# Minibinder variants against a cupin domain-containing protein

The target is a cupin domain-containing protein from Actinomycetes.

Target sequence: MPLARGQVKHALPTLGENTATVVVQHIVMPPGGTTGWHYHPGPLLVVVSQGTLTHTLASDLSTETATAGQAFVEAAGLEHGHVGDNLGTEDLIMYAVYFLPAPDSPLAIDMDLPRPGPAGEPDTAPHP

Starting binder sequence: MAGRFTKDEIEAVREVLEIAEELLEQVEKGKSQFIGHLSREEQIRILKPMIPRLRRILKEQEKRR

The two are predicted to dock like this:
Amino acid sequence: MPLARGQVKHALPTLGENTATVVVQHIVMPPGGTTGWHYHPGPLLVVVSQGTLTHTLASDLSTETATAGQAFVEAAGLEHGHVGDNLGTEDLIMYAVYFLPAPDSPLAIDMDLPRPGPAGEPDTAPHP
Amino acid sequence: MAGRFTKDEIEAVREVLEIAEELLEQVEKGKSQFIGHLSREEQIRILKPMIPRLRRILKEQEKRR
Repeated sequence: MPLARGQVKHALPTLGENTATVVVQHIVMPPGGTTGWHYHPGPLLVVVSQGTLTHTLASDLSTETATAGQAFVEAAGLEHGHVGDNLGTEDLIMYAVYFLPAPDSPLAIDMDLPRPGPAGEPDTAPHP
Repeated sequence: MAGRFTKDEIEAVREVLEIAEELLEQVEKGKSQFIGHLSREEQIRILKPMIPRLRRILKEQEKRR
């Protein structure tokens, strides 16, 4: 089953000269959907066409939103791990354009991190 | 390059290119808020090479029609 509810049902073919050099992905995420924590092997351009993306960074749990008509870029690498959520009431529709380092690169690499919320210090840390 | 793109794929790339060009303009003017704590210079470094690559893809696919 999909890793996240409403994960993309269609991906456009690789558009570059090599397989998987550039991939354009059409993403439809229903209300309550999530990408899960992940990072990317290459940079991305993200375009929101409907709804609101809530984007949370793994590094400091800072959160920003992007709505229909907005676009932004993401950097590659583990240090830029993040999660995208649809906290709205309509489908979130996006295009993600991936610029991959190799033809066999995955689009995203999952991270095993807790969801945003109270800080999860070591399981033995009683006070914060 | 071996594959042909469909009409819908070409149109999607065209729309993405227009949006990328507009985004670069906004970032260069200091008007766009970035996500992921990227500085203005980092956003430009990432975005600027994307545009000629998308243009080349479009040009090659339009000539093959």

All structures and binding outcomes described here are computational predictions, not measurements.

## 1. A20F

If A20F is adopted, the current lead, here the starting design, is predicted to remain by far the better binder. Binder A20, in helix 1, only grazes L45 on a target strand, and the F20 variant cannot be placed on the target with confidence. A phenyl ring probably needs more room than this position offers.

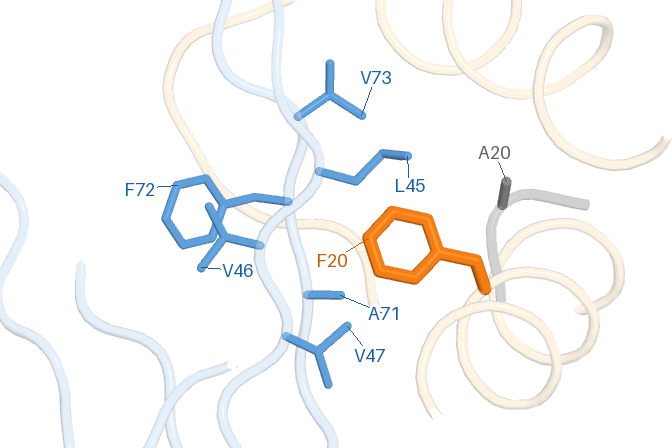
A20F near target L45, V47 and A71, with the old side chain in gray, the new one in orange and target residues in blue. In every panel, a dashed line is a polar contact in that particular model; a bond that most other predictions lack is treated as absent in the text.

## 2. L23V/R53Y

Predicted binding, given L23V/R53Y, drops sharply. In the current lead, L23 of helix 1 rests on target A71 and F72, and R53 of helix 2 lies against target F99. The variant has no reliable pose. Valine is shorter than leucine and less suited to a helix, while tyrosine replaces a flexible chain with a rigid ring, so either change could be responsible.

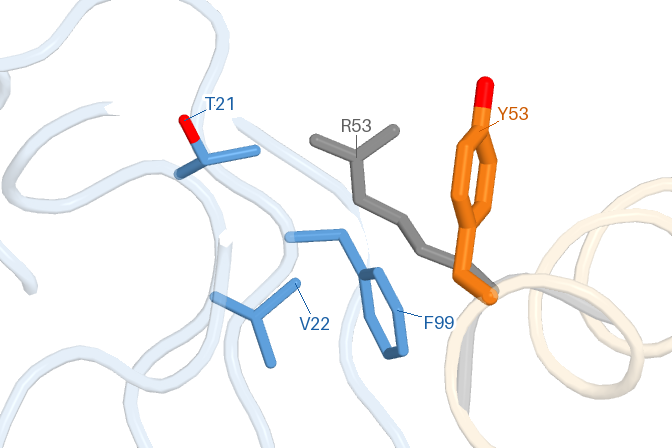
R53Y, overlaid on the earlier pose, near target T21, V22 and F99.

## 3. M1Q/A20D

In the M1Q/A20D variant, modelled recognition of the target is far poorer than in the current lead. Binder M1 only brushes target L15 and G16, much as binder A20 does target L45, yet no dependable pose emerges. A charged aspartate facing a hydrophobic strand is a plausible cause, although a contribution from Q1 cannot be excluded.

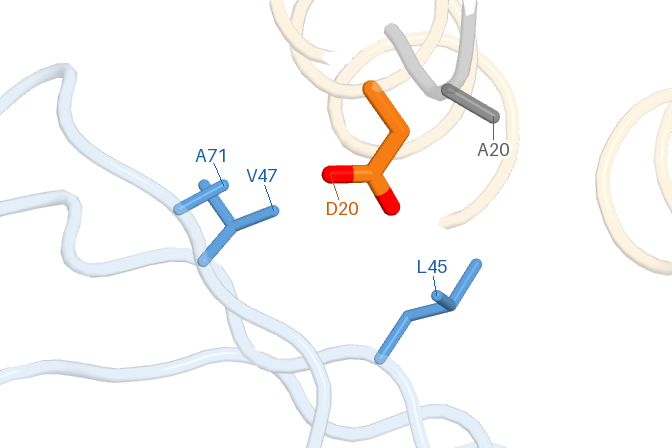
A20D near target L45, V47 and A71.

## 4. M1R/H37N

The predicted outcome for M1R/H37N, with the current lead as the point of comparison, is a loss. H37, in the binder loop between the helices, packs against target L57 and hydrogen bonds to target D60 and S62. N37 keeps the L57 and D60 interactions but loses the bond to S62, and R1 makes no lasting contact. Binder R53 newly reaches target L15. The missing hydrogen bond may matter, but the two changes cannot be separated.

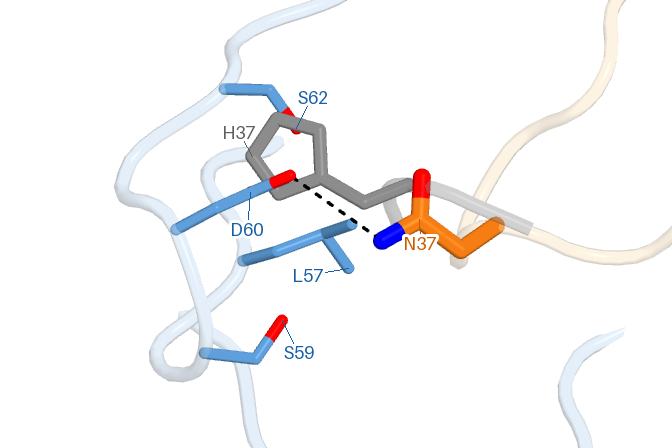
H37N beside target L57, D60 and S62.

## 5. R53S/L54Q

If R53S/L54Q is adopted, the current lead is expected to remain much the better binder. Both original helix 2 residues lean on target F99, and the variant yields no credible pose. Serine lacks the long aliphatic stem of arginine and glutamine is more polar than leucine, so together they probably remove much of the nonpolar cover from this ring.

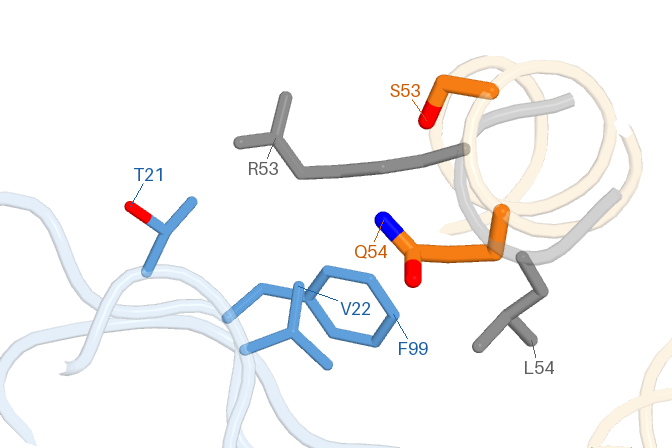
R53S/L54Q, overlaid on the earlier pose, near target T21, V22 and F99.

## 6. R56Y

Computed binding, given R56Y, stays roughly level. R56 of helix 2 has no consistent partner on the target, whereas Y56 meets L15 in a target loop. Binder Q33 also gains a hydrogen bond to the backbone of target T65. These additions may be too peripheral to matter, and the change is not carried forward.

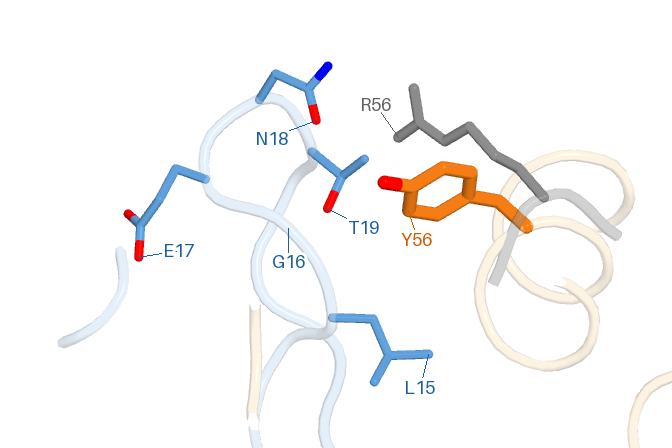
R56Y beside the target stretch from L15 to T19.

## 7. F5M/M50I

In the F5M/M50I variant, predicted recognition of the target is poorer than in the current lead. F5, in the binder's N-terminal loop, contacts target L15, while M5 finds no stable partner. M50 of helix 2 spans target P43, L44, V73 and F99, but I50 retains only F99. The binder shifts: its H37 gains a hydrogen bond to the backbone of target H55 and contact with target T63, and its I35 leaves H55. Branched isoleucine seems to lack the reach of methionine, though this pair does not isolate that effect.

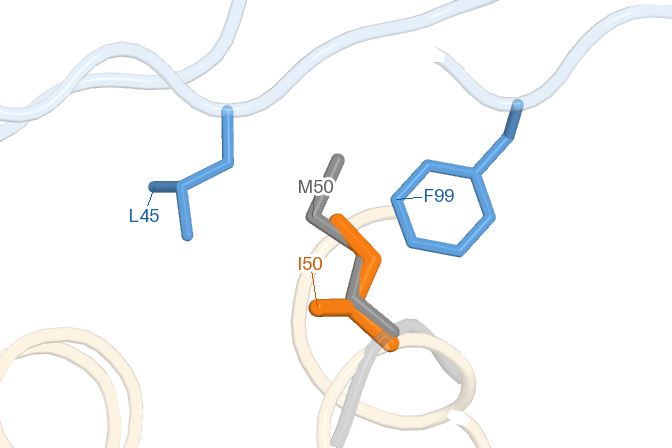
M50I near target L45 and F99, with the old binder overlaid on the new pose.

## 8. I35K/M50V

The modelled outcome for I35K/M50V, set against the current lead, is a loss. Binder loop residue I35 covers target H55, E64, A66 and F72, whereas K35 offers only a backbone hydrogen bond to E64. V50, like I50, keeps just target F99. The pose moves, bringing binder F34 onto target H55, E64 and T65. That new packing apparently fails to offset what the two positions give up.

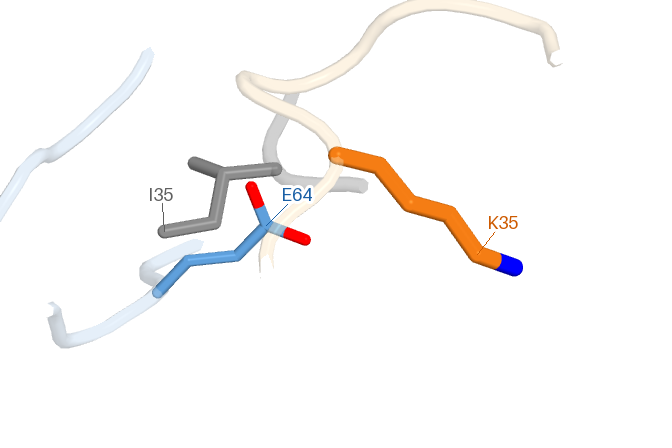
I35K beside target E64, with the old binder overlaid on the new pose.

## 9. L38A

If L38A is adopted, the current lead is predicted to remain the better binder. L38, in the loop between the helices, sits against target V73, and A38 makes no sustained contact. The binder repositions, with its F34 gaining target E64 and its I57 losing target V22. This single change suggests that leucine's nonpolar bulk over V73 helps seat the whole binder.

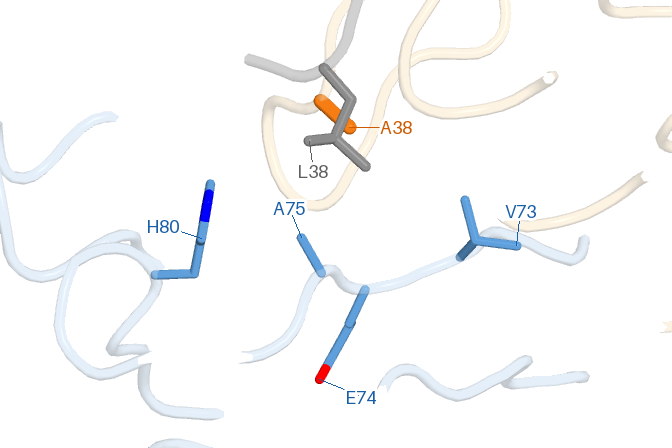
L38A near target V73, E74, A75 and H80.

## 10. M1F

Predicted binding, given M1F, drops. The glancing contact of binder M1 with target L15 and G16 disappears, and F1 settles on no other target residue. So small a difference at the chain terminus does not readily explain the result.

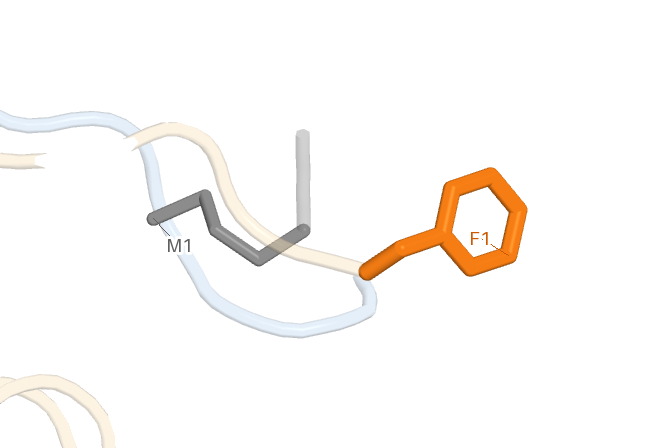
M1F, with the old binder overlaid on the new pose and no target residue close enough to be drawn.

## 11. I35L/L47I

In the I35L/L47I variant, computed recognition of the target is poorer than in the current lead. L35 keeps target H55, E64 and F72, loses A66 and adds a backbone hydrogen bond to E64. In helix 2, I47 contacts target V73 just as L47 does. The contacts offer little explanation, although swapping these isomers moves the side-chain branch points and may disturb the fit.

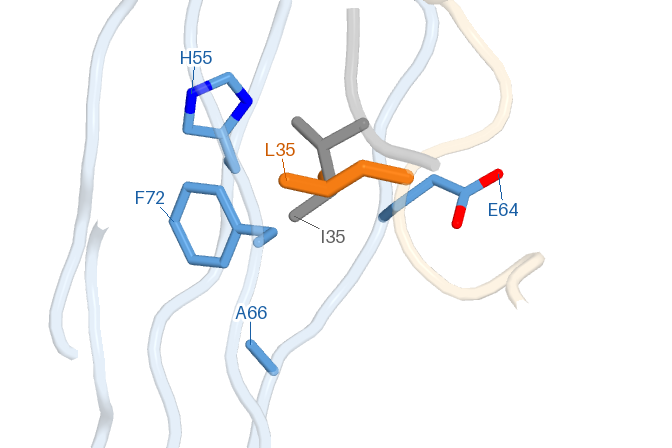
I35L among target H55, E64, A66 and F72.

## 12. I57P

The predicted outcome for I57P, compared with the current lead, is about even. I57, late in helix 2, touches target L15 and V22, and P57 holds neither. Elsewhere, binder Q33 gains a hydrogen bond to target Q70, and binder I35 a backbone hydrogen bond to target E64. Since proline also tends to break helices, this end of the interface appears forgiving, unless the new bonds compensate. The change is not retained.

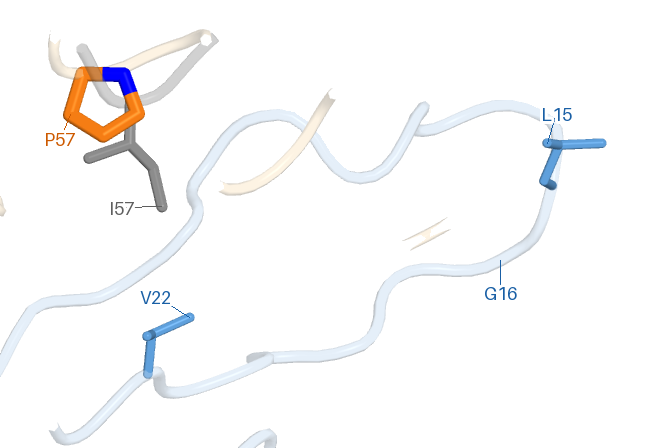
I57P near target L15, G16 and V22.

## 13. G36M/M50T

If G36M/M50T is adopted, the current lead is expected to remain the better binder by a wide margin. Binder G36 lightly touches target L57, M50 fills the patch formed by target P43, L44, V73 and F99, and the variant has no trustworthy pose. Short, polar threonine is probably a poor match for that patch, and replacing glycine may also strain the binder loop.

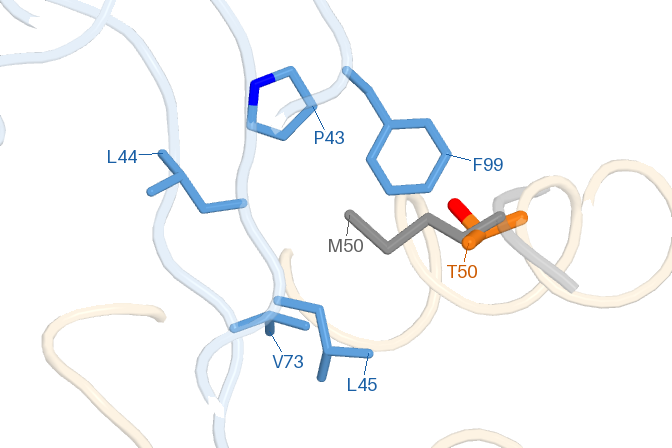
M50T, overlaid on the earlier pose, near target P43, L44, V73 and F99.

## 14. V16Y/I35P

Modelled binding, given V16Y/I35P, rises. V16 of helix 1 reaches only target V97, whereas Y16 extends across V24, Y95 and V97 on the target strands, a surface well suited to an aromatic ring. P35 gives up the broad packing of I35 and just skims target E64, but the pose shifts and binder F34 settles on target E64, T65 and A66.

Wider coverage by tyrosine and a loop stiffened by proline are both plausible contributors, and neither is tested alone. This variant becomes the current lead.

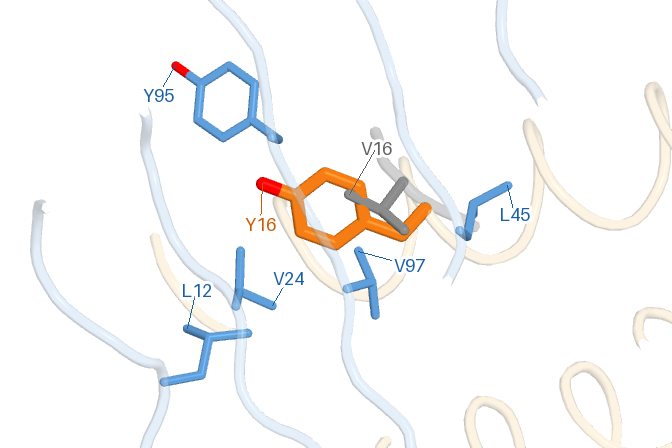
V16Y among target L12, V24, L45, Y95 and V97.

## 15. F5M

In the F5M variant, predicted recognition of the target is improved over the current lead. Binder F5 now contacts target P13, and M5 touches both L12 and P13. Binder P35 also gains target F72. Flexible methionine may follow this target loop more closely than a ring does. The same change found no partner alongside M50I in variant 7, so its benefit may depend on the pose and the rest of the sequence. It is carried forward into the current lead.

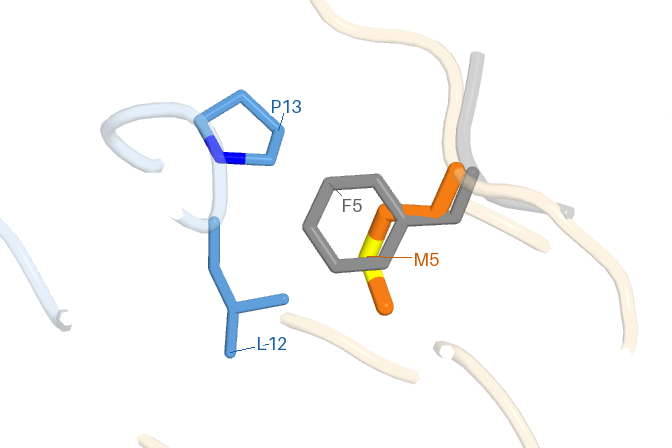
F5M beside target L12 and P13.

## 16. M50Q

The computed outcome for M50Q, relative to the current lead, is a large loss. Q50 keeps target F99 but releases P43, L44 and V73, even though binder I46 picks up target P43. Glutamine approaches methionine in length but ends in a polar amide. Together with the isoleucine, valine and threonine variants, this isolated change suggests that the site needs both reach and nonpolar character.

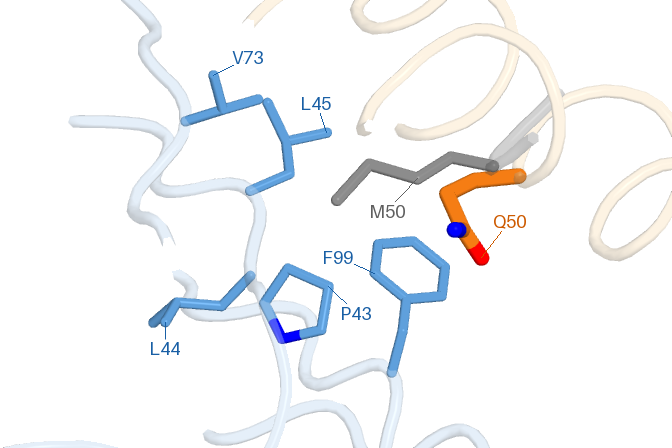
M50Q near target P43, L44, V73 and F99.

## 17. I19F/G36N

If I19F/G36N is adopted, the current lead is predicted to remain far the better binder. F19 of helix 1 contacts target V47 as I19 does, and N36 turns glycine's faint contact with target E64 into a backbone hydrogen bond. However, the pose shifts and binder E9 loses target H10. These contacts hardly account for so large a drop; crowding by the ring or reduced loop freedom may contribute.

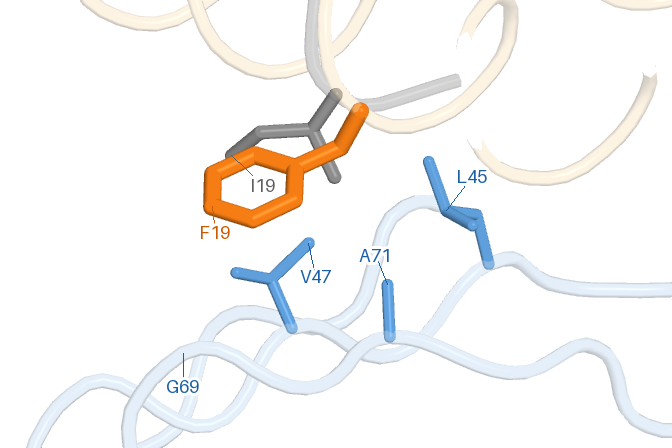
I19F near target L45, V47, G69 and A71.

## Final design

The best design is variant 15, which carries F5M/V16Y/I35P. It is predicted to bind far better than the starting design, and its interface is modelled with confidence.

Final binder sequence: MAGRMTKDEIEAVREYLEIAEELLEQVEKGKSQFPGHLSREEQIRILKPMIPRLRRILKEQEKRR

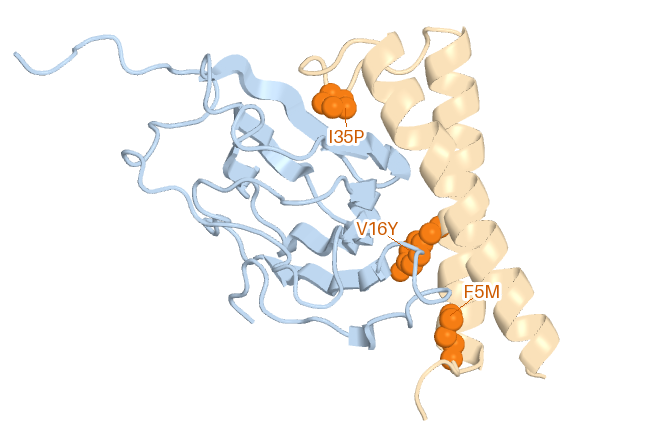
The final complex, with the target in pale blue, the binder in pale orange and side chains that differ from the start as orange spheres.

## What the predictions favor

The predictions favor broad nonpolar coverage of the target strands. The clearest preference is for long, flexible methionine at binder position 50, spanning target P43, L44, V73 and F99. Around it, binder L38, Q43, I46 and L47 cover target V73, while the stem of binder R53 and the side chain of L54 lie on target F99.

In helix 1, the favored design has an aromatic Y16 over target V24, Y95 and V97, aliphatic I19 on target V47, and L23 on target A71 and F72, with a small alanine at position 20. Binder M5 suits target L12 and P13 in this pose. In the connecting loop, binder F34 covers target E64, T65, A66 and F72, supported by P35, and binder H37 hydrogen bonds to target H55 and S62.

The predictions argue against shorter or polar residues at binder position 50, a bulky ring at 20, trimming L38 and phenylalanine at 1. Paired changes also counsel caution, with less certainty, about adding charge at 20, replacing G36 or H37, enlarging I19 or making L54 polar. Positions 56 and 57 appear more tolerant, and an added peripheral contact does not by itself improve predicted binding.